A methionine at the end of a helix marks the site studied here on the 5'-deoxynucleotidase from Acidilobus. Around it lie hydrophobic side chains, loops with accessible backbone, and several charged residues. A 70-residue minibinder meets this surface mainly with two helices. Every structure and outcome below comes from computation, and none from an experiment.

Target sequence: MRLPDVIVALNSLSRTGWMLRGVPSSLAESVSQHSFASALIAAEVASSAGLDPFKAAFIALVHDIGESVIGDISRSADIKEEKEAAERRAIEGLEISSLIKASAIEYSEGKTPEAQAAKVGDLVSTMLQGRYYEALGFKVSDIVTSSCKEAKDAIAKLSNGSKILETLSRNGIELNC

Starting binder: RPNPMPVVTEKFLDHLEKDAKERPHDPNLLAILNQREGHVGIIAKKAAPSDAETIRQIRERIQRIRRILQ

The predicted pose of the binder on its target:
């Protein structure tokens, strides 16, 4: 797949986790919308942690690029190894720039501080979207609680975790799970 | 080493088929199926000839699940 098909696929794929909990397809966030929100939060997190906010934002922006090929299959713990292998093959097979592919792989490996900041962006983005759906009356509290707890755990792995929590709180983002 | 893509897709469709049998009137399950069918259509246009049988089997399975949904 080349970049135009990748873009159309990510814009057209709604996140199935919301839809399975009763969010209608007209309201369910797309993978691209999720990636946008993840990138903005990753920039805030990385800036407050003394990391590279441009790198963290870019990693978060492209972290789900492999879903253009395999679709949204996130949070399936029973096939974690098969999912990771399929995602890596999907990313490697894309006919797009090596920078985008390397950044998506850097996210998946999760070893650099900027990839870890991008992971926080992913989890906080999901928590915020879930709180929005809760406010509308949808029963998505399991996703809100799990993403909130995972975000706290991911922040605890970063050296400036208290600064990150303070920055999120200043932006009106509270991690009270 | 085996291509993990068919295994991952089959697991997704296993879950969707189970949900469809339990909730055949759920409009969100039909929407999920339609979204996956459209996405398979995009993949199929770019697929290598060696993937043609796998894609055909996936499409047949999607139609089987569609017959469960009302």
């Amino acid at each position: 797949m080349r970049l135009p098909d990748v873009i159309v696929a990510l814009n057209s794929l709604s996140r199935t986790g919301w839809m399975l909990r009763g969010v209608p397809s007209s309201l369910a966030e797309s993978v691209s919308q999720h990636s946008f929100a993840s990138a903005l939060i990753a920039a805030e997190v990385a800036s407050s942690a003394g990391l590279d906010p441009f790198k963290a934002a870019f990693i978060a922006l492209v972290h789900d690029i492999g879903e253009s090929v395999i679709g949204d299959i996130s949070r399936s713990a029973d096939i974690k190894e098969e999912k990771e292998a399929a995602e890596r093959r999907a990313i490697e097979g894309l006919e797009i720039s090596s920078l985008i592919k390397a950044s998506a792989i850097e996210y998946s490996e999760g070893k650099t501080p900027e990839a870890q900041a991008a992971k926080v962006g992913d989890l906080v983005s999901t928590m915020l979207q879930g709180r929005y759906y809760e406010a509308l009356g949808f029963k998505v509290s399991d996703i809100v609680t799990s993403s909130c707890k995972e975000a706290k755990d991911a922040i605890a792995k970063l050296s400036n975790g208290s600064k990150i929590l303070e920055t999120l709180s200043r932006n009106g983002i509270e991690l009270n799970c | 080493r085996p291509n993990p893509m068919p295994v991952v897709t089959e697991k997704f469709l296993d879950h969707l088929e189970k949900d469809a049998k339990e909730r055949p009137h759920d409009p969100n399950l039909l929407a999920i199926l339609n979204q996956r069918e459209g996405h398979v259509g995009i993949i199929a246009k770019k697929a290598a000839p060696s993937d043609a049988e796998t894609i055909r089997q996936i499409r047949e399975r999607i139609q089987r699940i569609r017959r469960i949904l009302q």

Each round tests mutations in the binder against the baseline, the best design up to that point.

## Round 1: I32N

Binder Ile32, on helix 2, rests against target Thr16, Met19 and Leu20. What happens when polar asparagine takes its place?

Prediction: Computed binding goes down. The complex cannot be modelled reliably, so no new contacts can be assigned. An amide is probably a poor partner for this largely hydrophobic patch.

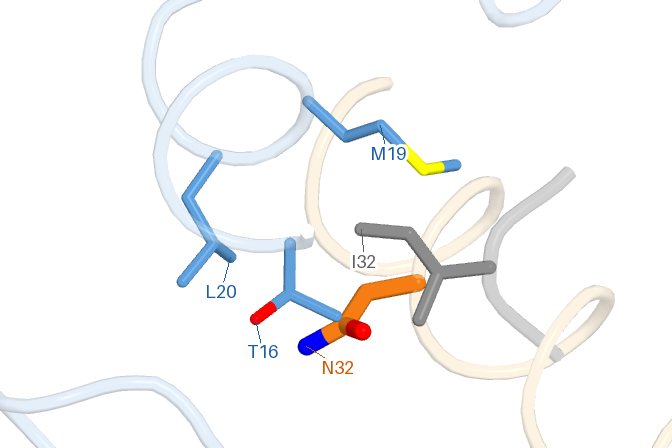
I32N beside target Thr16, Met19 and Leu20, with the old side chain in gray, the new one in orange and target residues in blue. Only one of the repeated predictions is pictured each time, with dashes for its possible hydrogen bonds; only those that persist from model to model count as bonds in the text.

## Round 2: H15K and N28L

Binder His15, on helix 1, grazes target Asp78. Binder Asn28, on helix 2, lies against target Met19 and hydrogen-bonds to the backbone of Met19, Gly22 and Val23. How does the design fare with lysine at 15 and leucine at 28?

Prediction: Predicted binding is greatly reduced, and no dependable pose emerges. Leucine's side chain cannot form hydrogen bonds, which makes it a suspect, but this round cannot separate the two mutations.

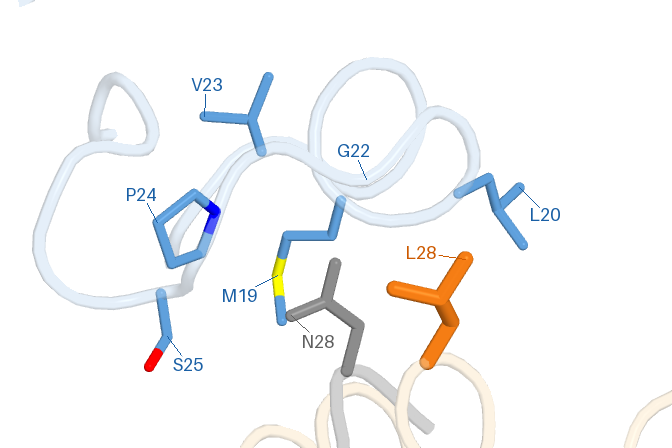
N28L with target Met19, Leu20 and the loop from Gly22 to Ser25.

## Round 3: P4D

Binder Pro4, at the start of helix 1, sits against target Ala85, Ala86 and Arg89. What does a negative charge do here?

Prediction: Predicted binding is essentially unchanged. Asp4 forms a salt bridge with Arg89 and still touches Ala86, but leaves Ala85. Elsewhere, binder Gln35 reaches target Met19, while binder Asn28 loses its hydrogen bonds to Met19 and Val23. The gains and losses may cancel, and the baseline keeps proline.

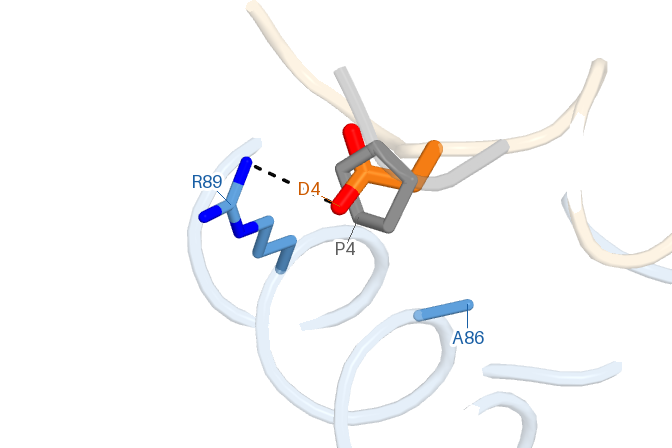
P4D near target Ala86 and Arg89, with the old binder superimposed on the new pose.

## Round 4: R23M

Binder Arg23, in a loop, only brushes target Leu20. What follows from making it methionine?

Prediction: Computed binding stays about level. Met23 finds no lasting contact with the target, and other contacts shift in both directions. This position seems peripheral, and the mutation is not kept.

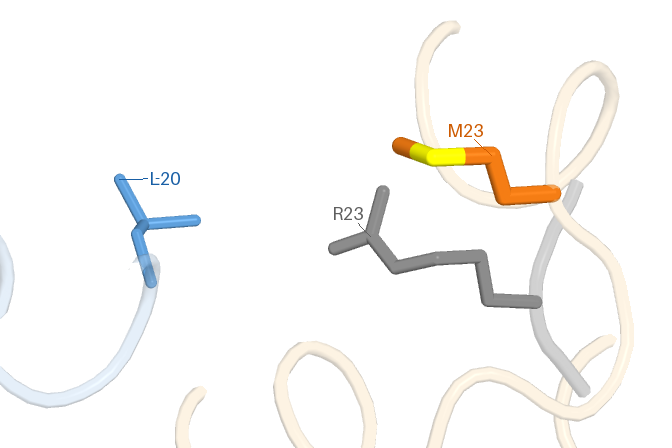
R23M and target Leu20.

## Round 5: N28W

Binder Asn28 hydrogen-bonds to the backbone of target Met19, Gly22 and Val23. What if it alone changes, to tryptophan?

Prediction: The design is predicted to bind much more weakly, and its placement becomes uncertain. This time position 28 alone is responsible. Together with round 2, the result suggests that the target's loop suits a small polar side chain that can reach its backbone.

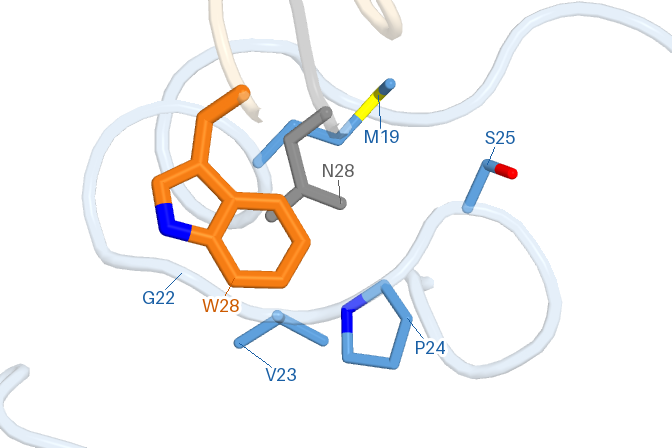
N28W with target Met19 and the loop from Gly22 to Ser25.

## Round 6: H15Y

Binder His15 makes only glancing contact with target Asp78. How does tyrosine, with its larger ring, compare?

Prediction: Predicted affinity is about the same. Tyr15 leans on target Ser76 and hydrogen-bonds to Asp78, while binder Asn28 loses its bond to target Val23 and settles against Gly22. New contacts do not guarantee a gain, and histidine stays.

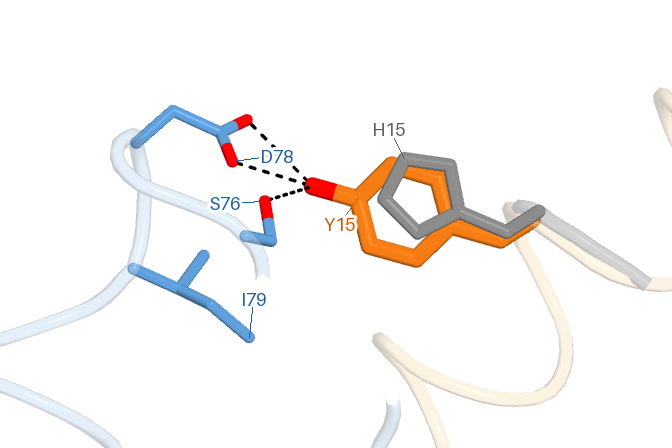
H15Y beside target Ser76, Asp78 and Ile79.

## Round 7: Q35L

Binder Gln35, on helix 2, lies along target Leu13 and Ser14 and hydrogen-bonds to the Ser14 backbone. What is the effect of a leucine?

Prediction: Q35L is predicted to impair binding, and the model gives no trustworthy arrangement. Glutamine probably does two jobs here, packing with its carbon chain and bonding with its amide. Leucine can do only the first.

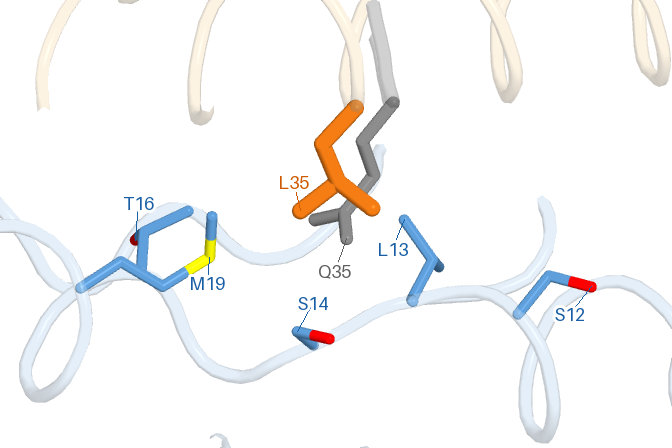
Q35L among target Ser12, Leu13, Ser14, Thr16 and Met19.

## Round 8: I32V

Binder Ile32 covers target Thr16, Met19 and Leu20. What comes of shortening it by one carbon, to valine?

Prediction: Predicted binding is improved, and I32V enters the baseline. Val32 holds Met19 and Leu20 but lets go of Thr16. Binder Gln35 now touches Met19, and binder Asn28 moves onto Leu20, giving up its links to Met19 and Val23. Unlike asparagine, valine keeps the position hydrophobic, but the contacts do not explain its advantage over isoleucine.

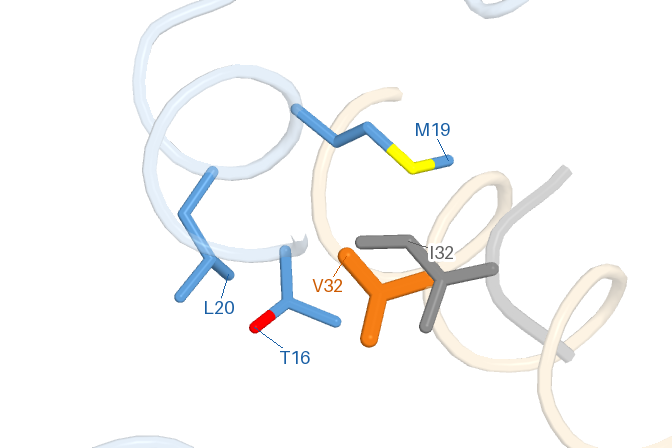
I32V against target Thr16, Met19 and Leu20.

## Round 9: R36K

Binder Arg36, on helix 2, hydrogen-bonds to the backbone of target Ile70 and Asp72. How does lysine, with the same charge, perform?

Prediction: Computed binding hardly moves. Lys36 keeps the bond to Ile70 but not to Asp72, while binder Val8 gains target Lys83 and binder Val32 reaches target Thr16. Either long, positive side chain seems adequate, and the baseline retains arginine.

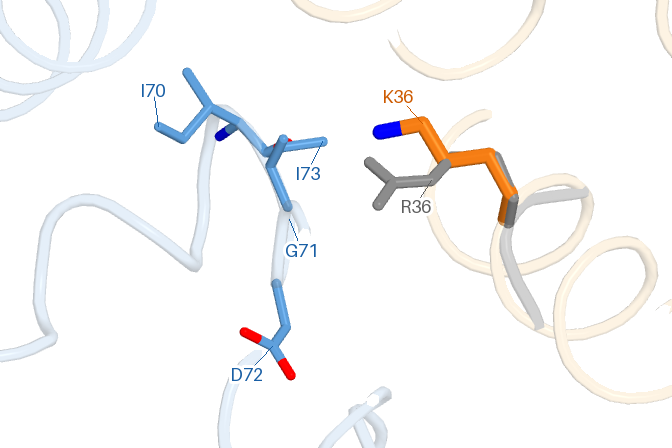
R36K along the target stretch from Ile70 to Ile73.

## Round 10: H15Q

In the current baseline, binder His15 lightly touches target Ser76, Asp78 and Ile79. What does glutamine do in its place?

Prediction: Predicted affinity is lower. Gln15 has no persistent contact with the target. Since tyrosine was tolerated, a ring may suit this position better than a flexible amide.

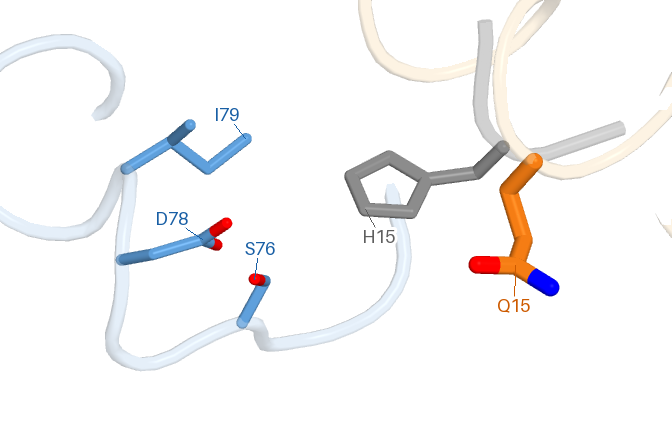
H15Q near target Ser76, Asp78 and Ile79.

## Round 11: H15N

Binder His15 again starts at the fringe of target Ser76, Asp78 and Ile79. And what of the shorter amide, asparagine?

Prediction: H15N is predicted to impair binding. Asn15 skims the same residues as histidine, so the contacts offer no explanation. The result does fit a preference for a ring, and histidine remains.

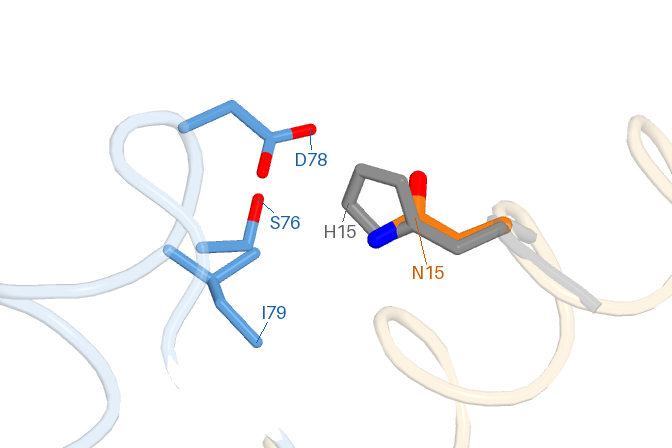
H15N near target Ser76, Asp78 and Ile79.

## Round 12: H39R

Binder His39, on helix 2, nestles against target Leu13, Val69 and Ile70 and hydrogen-bonds to the Ser68 backbone. What changes with arginine?

Prediction: Computed binding goes up, and H39R joins the baseline. Arg39 keeps Leu13, Ile70 and the Ser68 bond, and trades Val69 for Gly71. Helix 1 also resettles, with binder Met5 taking up target Ile70 as binder Pro4 and Val8 release it. Arginine's long chain may fit the hydrophobic surface better while its tip still bonds to the backbone.

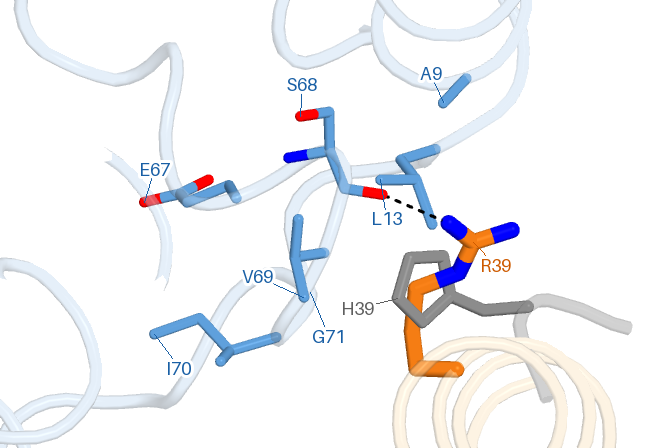
H39R with target Ala9, Leu13 and the stretch from Glu67 to Gly71.

## Round 13: P4N

Binder Pro4 rests on target Ala85, Ala86 and Arg89. How does an uncharged asparagine fare?

Prediction: Predicted binding is reduced, so proline stays. Asn4 touches only target Glu82, and neighbouring binder Met5 loses target Val69, Arg89 and Ala90. Proline may hold this end of the helix in place through shape and packing. Aspartate, tested on an earlier baseline, could compensate with a salt bridge that asparagine cannot make.

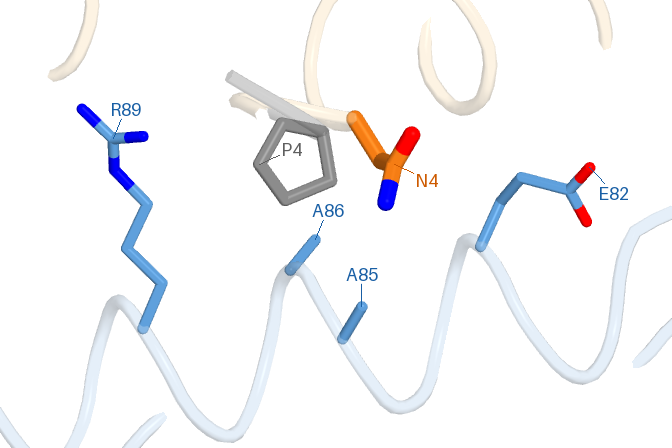
P4N beside target Glu82, Ala85, Ala86 and Arg89.

## Round 14: T9I and V32I

Binder Thr9, on helix 1, has no stable contact with the target, while binder Val32 now touches target Thr16, Met19 and Leu20. What results when both become isoleucine?

Prediction: The design is predicted to bind more tightly, and both mutations pass into the baseline. Ile9 meets target Ile70, and Ile32 covers the same patch as valine. Binder Lys11 gains target Ser76 and a salt bridge with Asp78, and binder Phe12 shifts from target Ile73 to Arg75. Binder Pro4 and Met5 lose target Arg89 and Val69, respectively. Added hydrophobic contact at position 9 is a plausible cause, but neither mutation is tested alone on this baseline.

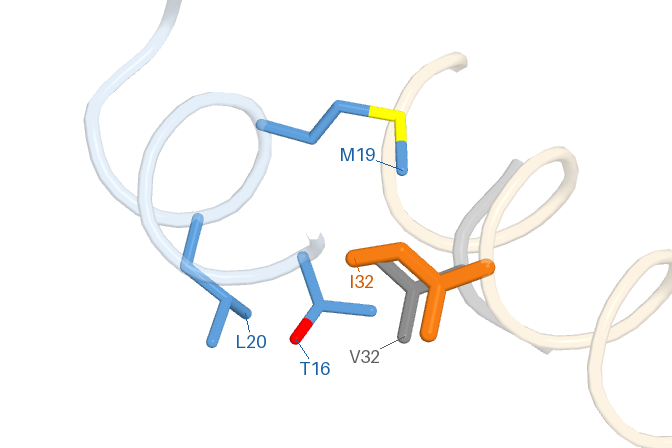
V32I against target Thr16, Met19 and Leu20.

## Round 15: K11L and I42L

Binder Lys11, on helix 1, lies against target Ser76 and Ile79 and forms a salt bridge with Asp78. Binder Ile42, on helix 2, touches target Met1 and Val69. What happens with leucine at both?

Prediction: Predicted affinity is lower, and neither mutation is kept. Leu11 preserves the packing but not the salt bridge, Leu42 touches only Met1, and binder Ile9 parts from target Ile70. The lost charge, the altered packing or both could be responsible.

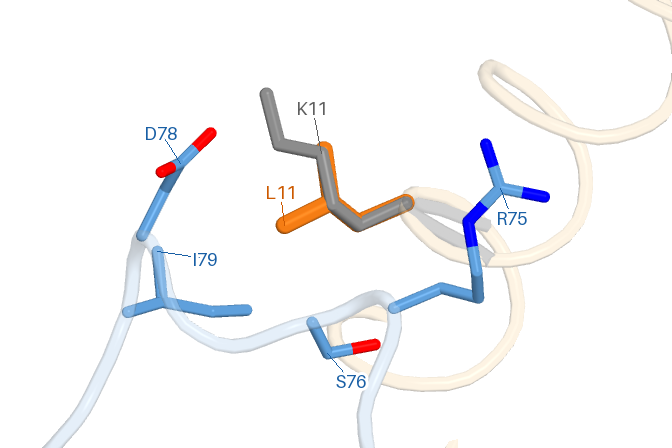
K11L with target Arg75, Ser76, Asp78 and Ile79.

## What the target wants

The best design is that of round 14. It differs from the start by T9I and H39R, with position 32 back to isoleucine. Its interface is modelled with confidence, and its predicted binding is greatly improved over the start.

Final binder: RPNPMPVVIEKFLDHLEKDAKERPHDPNLLAILNQREGRVGIIAKKAAPSDAETIRQIRERIQRIRRILQ

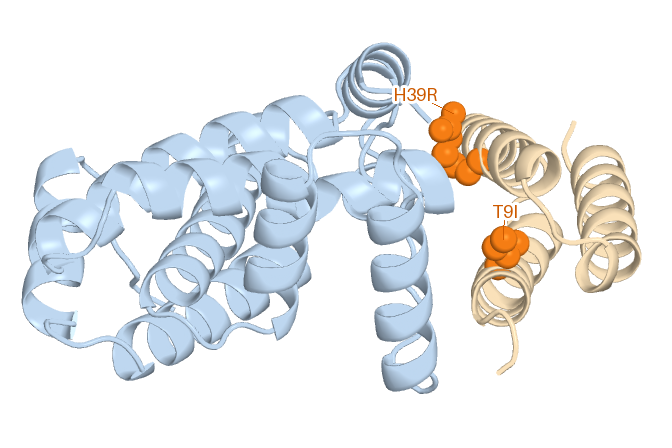
The final complex, with the target in pale blue, the binder in pale orange and side chains that differ from the start as orange spheres.

On binder helix 2, the predictions favor side chains that both pack and bond to the target's backbone: Asn28 at the loop after Met19, Gln35 at Ser14, and Arg39 at Ser68. Position 36 accepts arginine or lysine. Position 32 calls for a hydrophobic residue, valine or isoleucine, against target Met19 and Leu20.

On helix 1, they favor proline at 4, with aspartate tolerated, and histidine or tyrosine at 15. The best design also covers target Ile70 with binder Met5, Ile9 and Ile43, pairs binder Lys11 with target Asp78, and sets binder Ile42 against target Val69, though none of these is tested in isolation.

The predictions argue against amides at binder positions 4, 15 and 32, and against hydrophobic replacements for Asn28 or Gln35, whose side chains reach the target's backbone.